The target is a short chain dehydrogenase from Actinomycetes.

Target sequence: MFLPLLQRSSAPVVVNVSSALGSLGRMTDQETRQYAYRGMAYPASAAAVNMVTIKYAKAFPGIRINAVEPGYTRTDINGRRGGQPVEQGAEIIVRMARLGTDGPTGTYTDIDGPLAW

Starting minibinder sequence: GEVKALALLLARPPVSVKDSFLFEDGDSVVLIQAAPLPSIFASLLDDDDEDLPVPNIVVARFDKDEIKKDPELKGVPKVTAKEAKKKMAEMLRS

Backbone model:
Amino acid sequence: MFLPLLQRSSAPVVVNVSSALGSLGRMTDQETRQYAYRGMAYPASAAAVNMVTIKYAKAFPGIRINAVEPGYTRTDINGRRGGQPVEQGAEIIVRMARLGTDGPTGTYTDIDGPLAW
Amino acid sequence: GEVKALALLLARPPVSVKDSFLFEDGDSVVLIQAAPLPSIFASLLDDDDEDLPVPNIVVARFDKDEIKKDPELKGVPKVTAKEAKKKMAEMLRS
């Protein structure tokens, strides 16, 4: 169990890798690419990650716990030839993993900033 | 009870070294874990190939000394931060 290790640490951080497909706000907004996504299991799991992130950030205020969308979404080029957010996604994950004790917690973000839940 | 699909951050680290790796960050370590889509979600859908886009990735940072105390972390490969970013990029691409 991670929790004991985290609670004994001086600056513990958790990053849950989520997805914009888990955003309920985007999934219900016809102007987003996420609205048209036809799968269920992956969005449901990402939404569950988001809820876990919120609940544990509230429960453990001494741990930075955040959800991150690792892809940069320019929707008209996403998935084409790999106009490649994946290396940027790894950088964002590492950056968020290095947060200090005064960093944000209970957030859902991508490279451009806050995402709607 | 314990919802393993929803509690990935609080789950025990996997014992399989194939799905986990870590790098040192000063007095801390950063542990990266990938796990398959939990079966509770997989059983909801079966006619789409949605299961494959992004693995469940959880990243945790804790004090370096905690590795010594936890036998389940002994087998986790240690890599450089540069190697970790490359491995994560590969995981995200799949």

All structures and binding effects here are computed estimates that only experiments could confirm.

The starting binder is the initial reference, and its first variant carries Phe23Val, Asp51Ile and Val54Leu. Phe23 rests on target Val94, Asp51 has no steady contact, and Val54 grazes target Tyr42. Against the target, the prediction is a loss in affinity, so the reference stays. Leu54 packs on Tyr42, but Val23 and Ile51 hold nothing. Valine may be too short to replace the ring at 23.

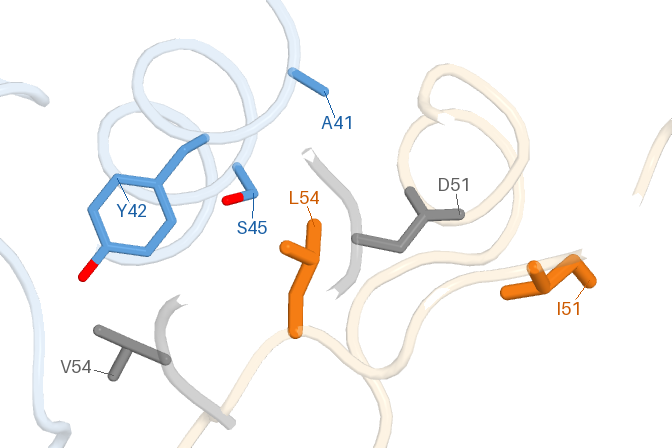
Val54Leu and Asp51Ile near target Ala41, Tyr42 and Ser45, with the old binder overlaid on the new pose, old side chains gray, new ones orange and target residues blue. In every panel, a dashed line is a polar contact in that particular model; a bond that most other predictions lack is treated as absent in the text.

Leu9Met and Asp63Tyr replace a leucine lying on target Tyr56 and an aspartate hydrogen-bonded to target Ser9 and Ser10. The predicted verdict is an impaired binder, which is set aside. Met9 loses contact, Tyr63 meets target Ala11, and the pose shifts. A bulky ring probably cannot substitute for the small polar anchor.

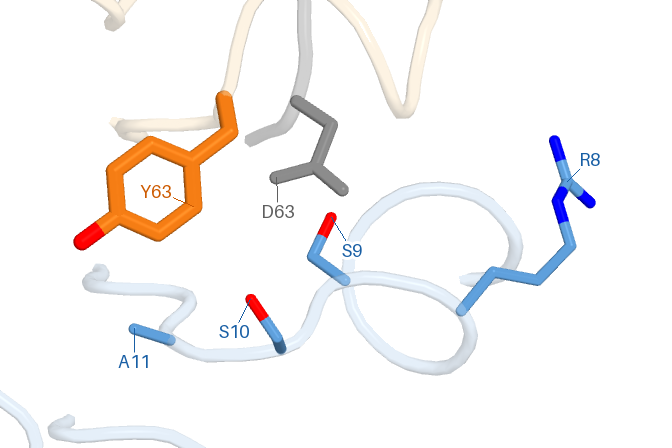
Asp63Tyr with target Arg8, Ser9, Ser10 and Ala11.

Leu10Phe, Val59Ile and Phe62Leu alter residues touching target Leu3, Ile93 and Leu5, respectively. Under these mutations predicted affinity hardly moves, and the reference stands. Phe10 reaches target Phe2, Val14 and Tyr56, Ile59 keeps its backbone pairing with target Val15, and Leu62 adds target Leu6. These swaps seem to preserve the hydrophobic fit.

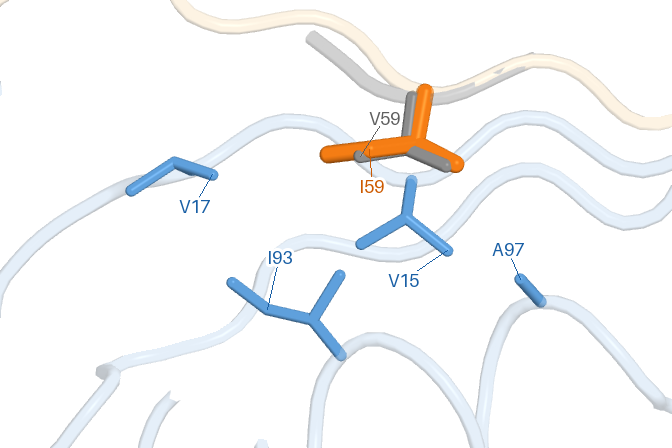
Val59Ile with target Val15, Val17, Ile93 and Ala97.

Phe23Leu and Val59Glu change the residues covering target Val94 and Ile93. Predicted affinity is flagged sharply down, and neither is kept. No reliable pose emerges, so contacts cannot explain the result, though burying a carboxylate among hydrophobic side chains is a plausible cost.

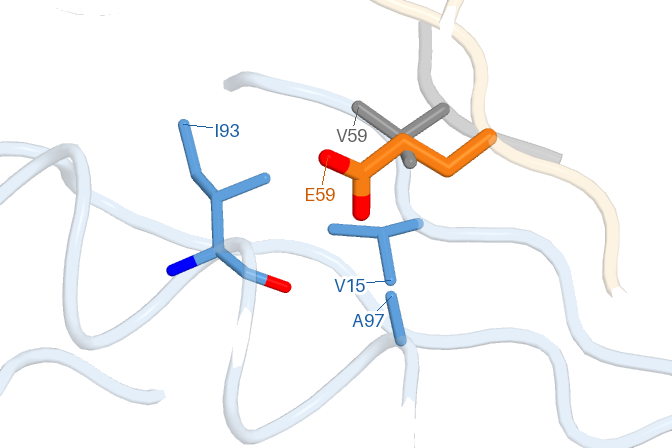
Val59Glu with target Val15, Ile93 and Ala97.

In the design with Leu37Val and Ala89Pro, the original leucine brushes target Ser45 and the alanine sits on target Val86 and Glu87. The estimate is a loss in affinity, leaving the reference unchanged. Val37 makes no steady contact, while Pro89 adds target Ala90. Proline lacks a backbone hydrogen-bond donor and may strain the binder's last helix.

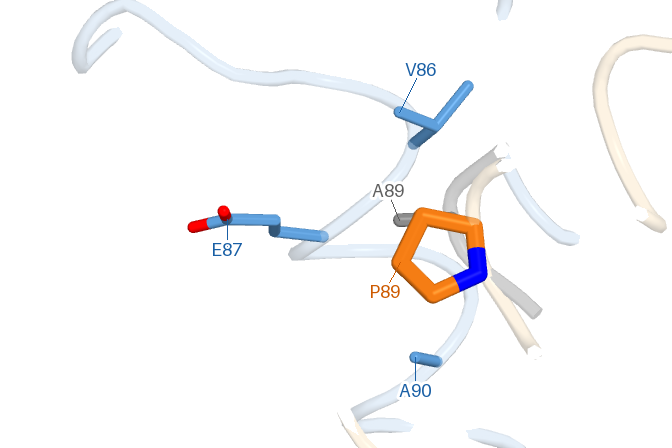
Ala89Pro with target Val86, Glu87 and Ala90.

Leu6Asp, Leu31Val and Leu45Pro remove leucines packed against target Val52, Phe2 and Ala41, in that order. The computed verdict is an equivalent binder, so nothing carries forward. Asp6 lets go, Val31 retains Phe2, and Pro45 only skims target Met40. The packing at 6 and 45 appears dispensable.

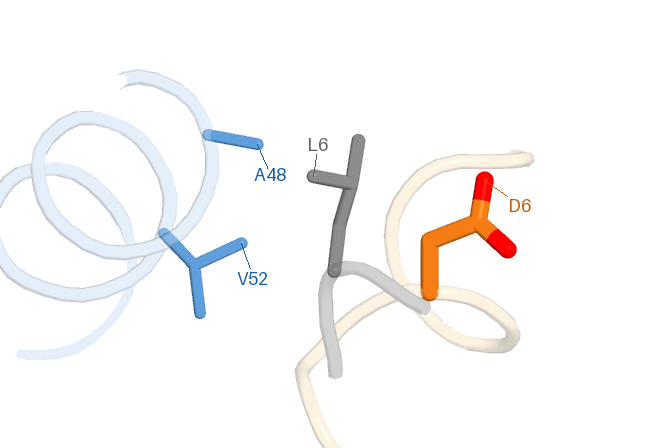
Leu6Asp with target Ala48 and Val52.

Leu6Asn, Leu9Asn and Met88Gln put amides where the binder meets target Val52, Tyr56 and the Ala90/Ile93 pair, respectively. Predicted affinity moves downward, and the design is dropped. Both asparagines disengage, Gln88 keeps its neighbours, and the pose shifts. Since position 6 has tolerated aspartate, lost hydrophobicity at 9 or 88 is the likelier cause.

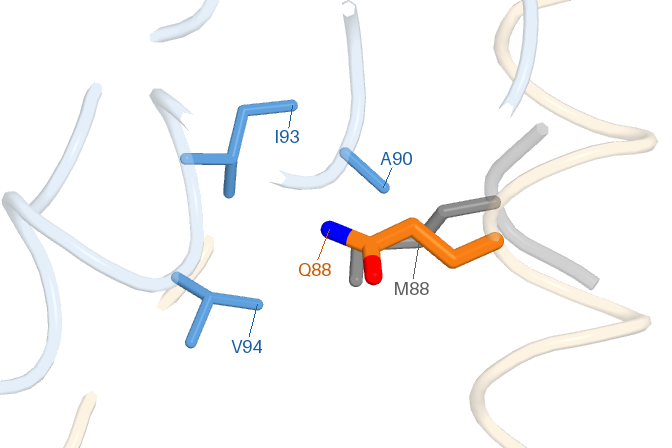
Met88Gln with target Ala90, Ile93 and Val94.

Phe23Tyr and Phe62Trp enlarge the rings on target Val94 and Leu5. The affinity prediction falls steeply, and the reference holds. Trp62 spreads over target Phe2, Leu5 and Leu6, but Tyr23 scarcely reaches Val94, and binder Phe41 loses target Ala44 and Ser45. The larger rings may unseat the interface.

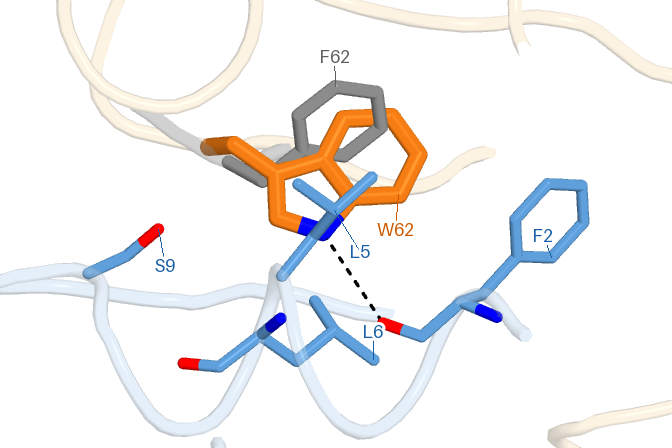
Phe62Trp with target Phe2, Leu5, Leu6 and Ser9.

Leu31Ser, Leu37Ile and Glu66Gln come together. Leu31 contacts target Phe2, Leu37 grazes target Ser45, and Glu66 lies on target Leu5 while forming a salt bridge with target Arg8. A large loss in affinity is predicted, and none is retained. Ile37 packs on Ser45, but Ser31 and Gln66 make only glancing contact. Losing both hydrophobic cover and a charge pair probably outweighs that addition.

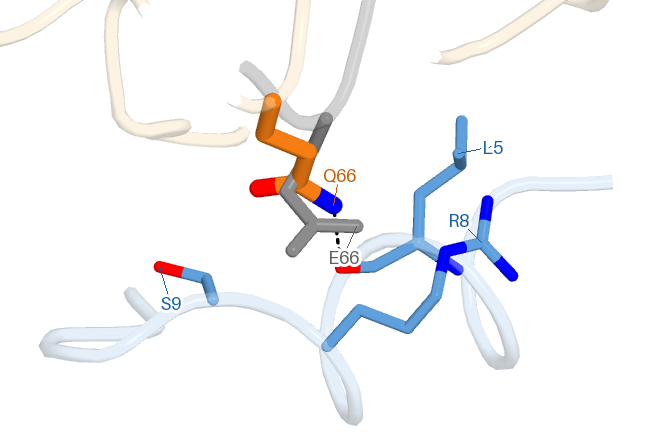
Glu66Gln with target Leu5, Arg8 and Ser9, old binder overlaid on the new pose.

Leu10Gly, Asp63Arg and Glu66Asp change the binder's contacts with target Leu3, Ser9/Ser10 and Leu5/Arg8, respectively. The modelled verdict is a badly impaired binder, which is discarded. Gly10 touches nothing steadily, Arg63 loses the serine hydrogen bonds, Asp66 bonds to Ser9 instead of Arg8, and the pose shifts. This polar patch seems to need the right length as well as charge.

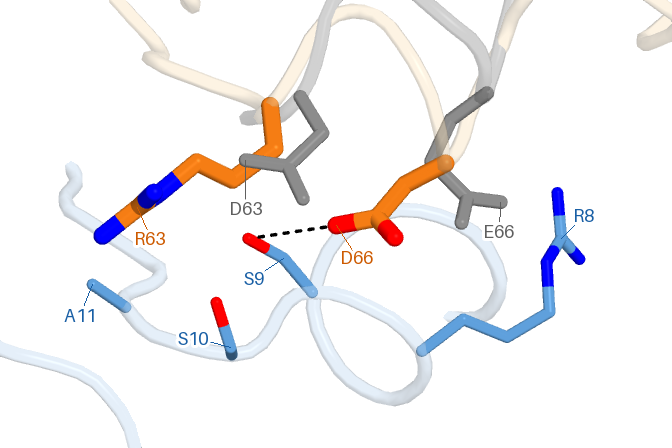
Glu66Asp and Asp63Arg with target Arg8 through Ala11, old binder overlaid on the new pose.

Ala89Val and Arg93Lys affect two residues on target Val86 and Glu87, the arginine forming a salt bridge to the latter. Expected affinity stays about level, and the reference remains. Val89 keeps both neighbours, while Lys93 keeps only Val86, suggesting that the bridge contributes little.

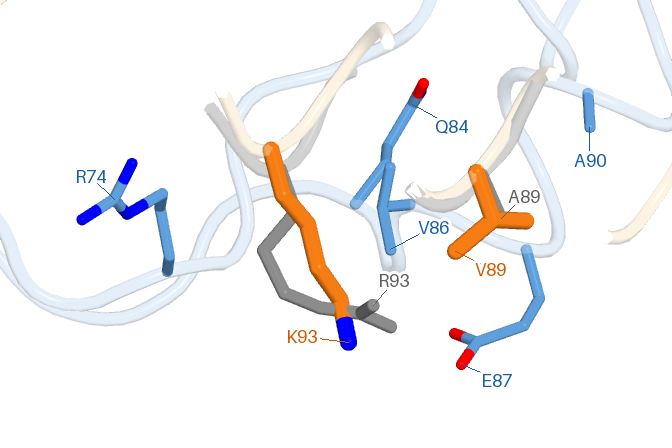
Ala89Val and Arg93Lys with target Val86, Glu87 and Ala90.

Val58Asn and Ala81Leu replace lightly engaged residues, the valine near target Phe2 and Val14 through Asn16, the alanine near target Arg98. Predicted affinity goes up, and this design becomes the reference. Asn58 has no steady contact, Leu81 packs on target Val94, and binder Val30 gains target Ala97. Fuller hydrophobic cover of that target helix may help, although neither mutation is tested alone.

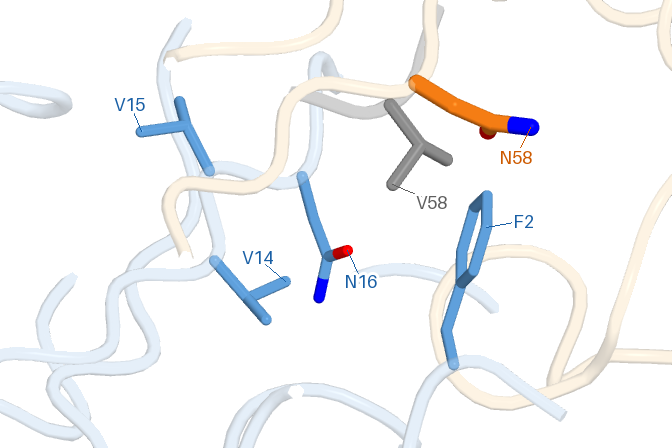
Val58Asn with target Phe2, Val14, Val15 and Asn16.

In this reference, Ala5Leu, Leu6Asp and Val54Arg change an unengaged alanine, a leucine skimming target Val52 and a valine whose backbone bonds to target Tyr42. No real change in affinity is predicted, so they are left out. Leu5 packs on target Val52 and Tyr56, Asp6 grazes Tyr56, and Arg54 reaches target Tyr42 and Pro70. The added contacts do not explain the flat result.

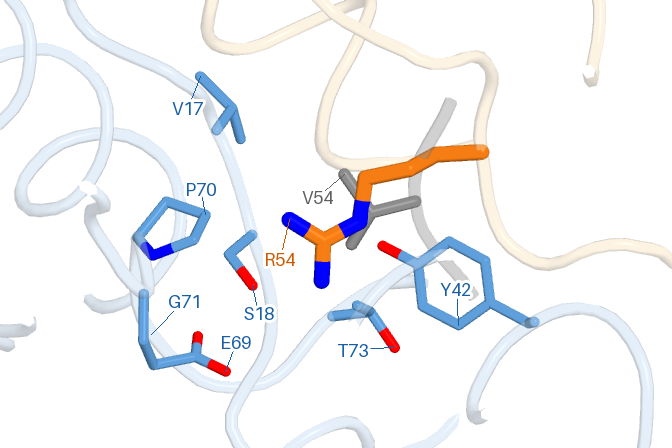
Val54Arg with target Val17, Tyr42, Glu69 and Pro70.

Leu10Trp, Gln33Ile and Leu52Met follow. Leu10 touches target Leu3, Tyr56 and Phe60, Gln33 brushes target Phe2, and Leu52 rests on target Tyr42. The computed verdict is a comparable binder, and the reference stays. Trp10 relocates to target Val49, Ile33 packs on Phe2, and Met52 retains Tyr42. Gains and losses in packing may cancel.

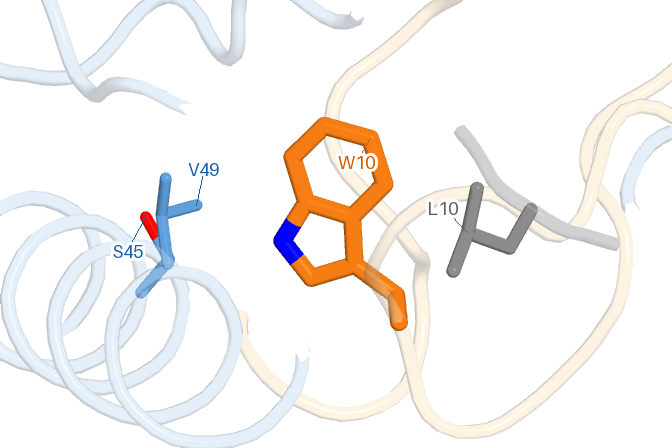
Leu10Trp with target Ser45 and Val49, old binder overlaid on the new pose.

Leu8Phe, Ala34Met and Ala60Met enlarge two residues without steady contacts and, at 60, one barely reaching target Leu6, Val13 and Val14. Predicted affinity moves upward, making this the new reference. Phe8 packs on target Val52 and Met60 on target Phe2 and Leu6, while Met34 stays unengaged. Filling spare hydrophobic space is a likely reason, though the credit cannot be divided.

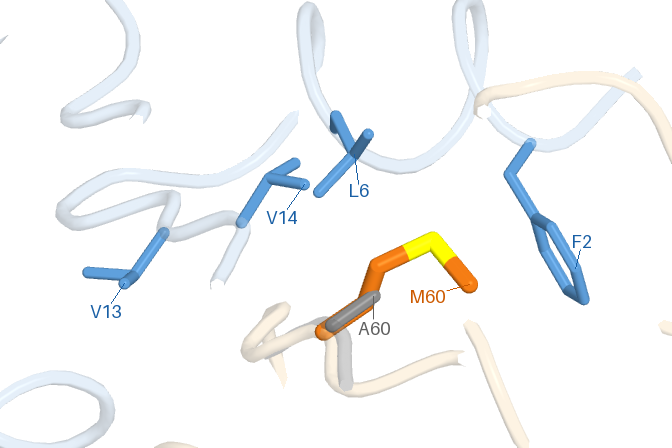
Ala60Met with target Phe2, Leu6, Val13 and Val14.

Leu10Asn and Ala11Ile alter a loop where Leu10 now pairs with the backbone of target Phe2 and touches target Leu3, Val14 and Tyr56, and Ala11 grazes Phe2. The affinity estimate is essentially flat, and neither is adopted. Asn10 meets target Met1 and Ile11 has no steady partner. This loop appears adaptable.

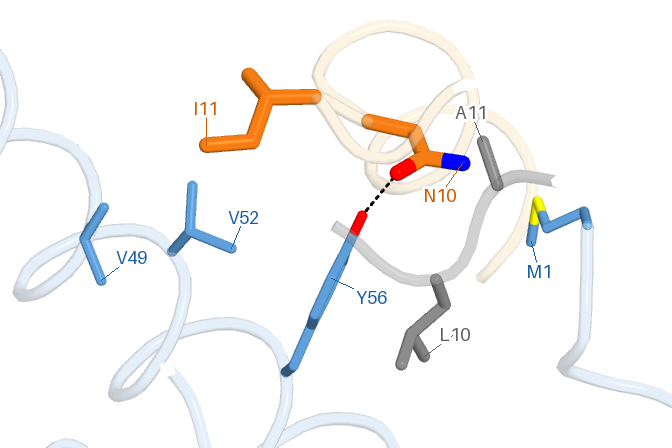
Leu10Asn and Ala11Ile with target Met1, Val49, Val52 and Tyr56, old binder overlaid on the new pose.

Leu31Ile and Leu73Lys change two leucines on target Phe2. The prediction is a loss in affinity, so the reference is kept. Both replacements still touch Phe2, but binder Leu10 and Arg12 lose their hold on it. Since valine was tolerated at 31, a charge beside the aromatic ring is the likelier problem.

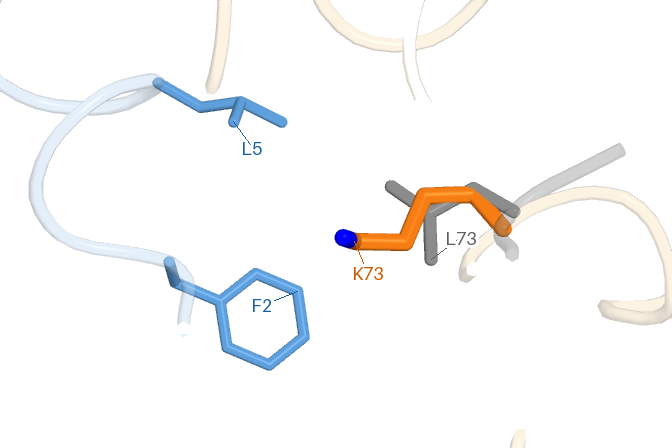
Leu73Lys with target Phe2 and Leu5.

The best design combines Leu8Phe, Ala34Met, Val58Asn, Ala60Met and Ala81Leu, and is predicted to bind far better than the start.

Final sequence: GEVKALAFLLARPPVSVKDSFLFEDGDSVVLIQMAPLPSIFASLLDDDDEDLPVPNINVMRFDKDEIKKDPELKGVPKVTLKEAKKKMAEMLRS

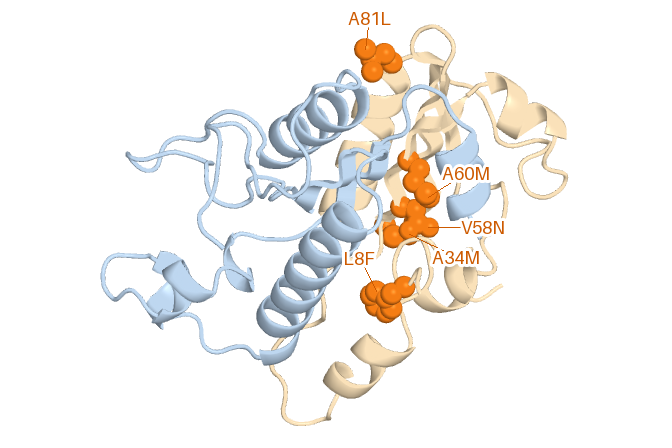
The final complex, target pale blue and binder pale orange, with side chains that differ from the start as orange spheres.

For this target, the predictions favor hydrophobic packing around a paired strand. Binder Val59 and Arg61 make backbone bonds to target Val15 and Val13, with valine or isoleucine suiting 59. Binder Leu31, Met60, Phe62 and Leu73 cover target Phe2, Leu5 and Leu6. Binder Phe23, Leu81 and Met88 cover the target helix from Ala90 to Val94, while binder Phe8 and Leu9 meet target Val52. The favored polar anchors are binder Asp63 at target Ser9 and Ser10, and binder Glu66 at target Arg8.

Binder positions 6, 10 and 93 look more forgiving. Although mutations always come in groups, the predictions argue against replacing binder Leu9, Phe23, Asp63 or Glu66, and against charge at 59 or 73, serine at 31, tryptophan at 62 and proline at 89.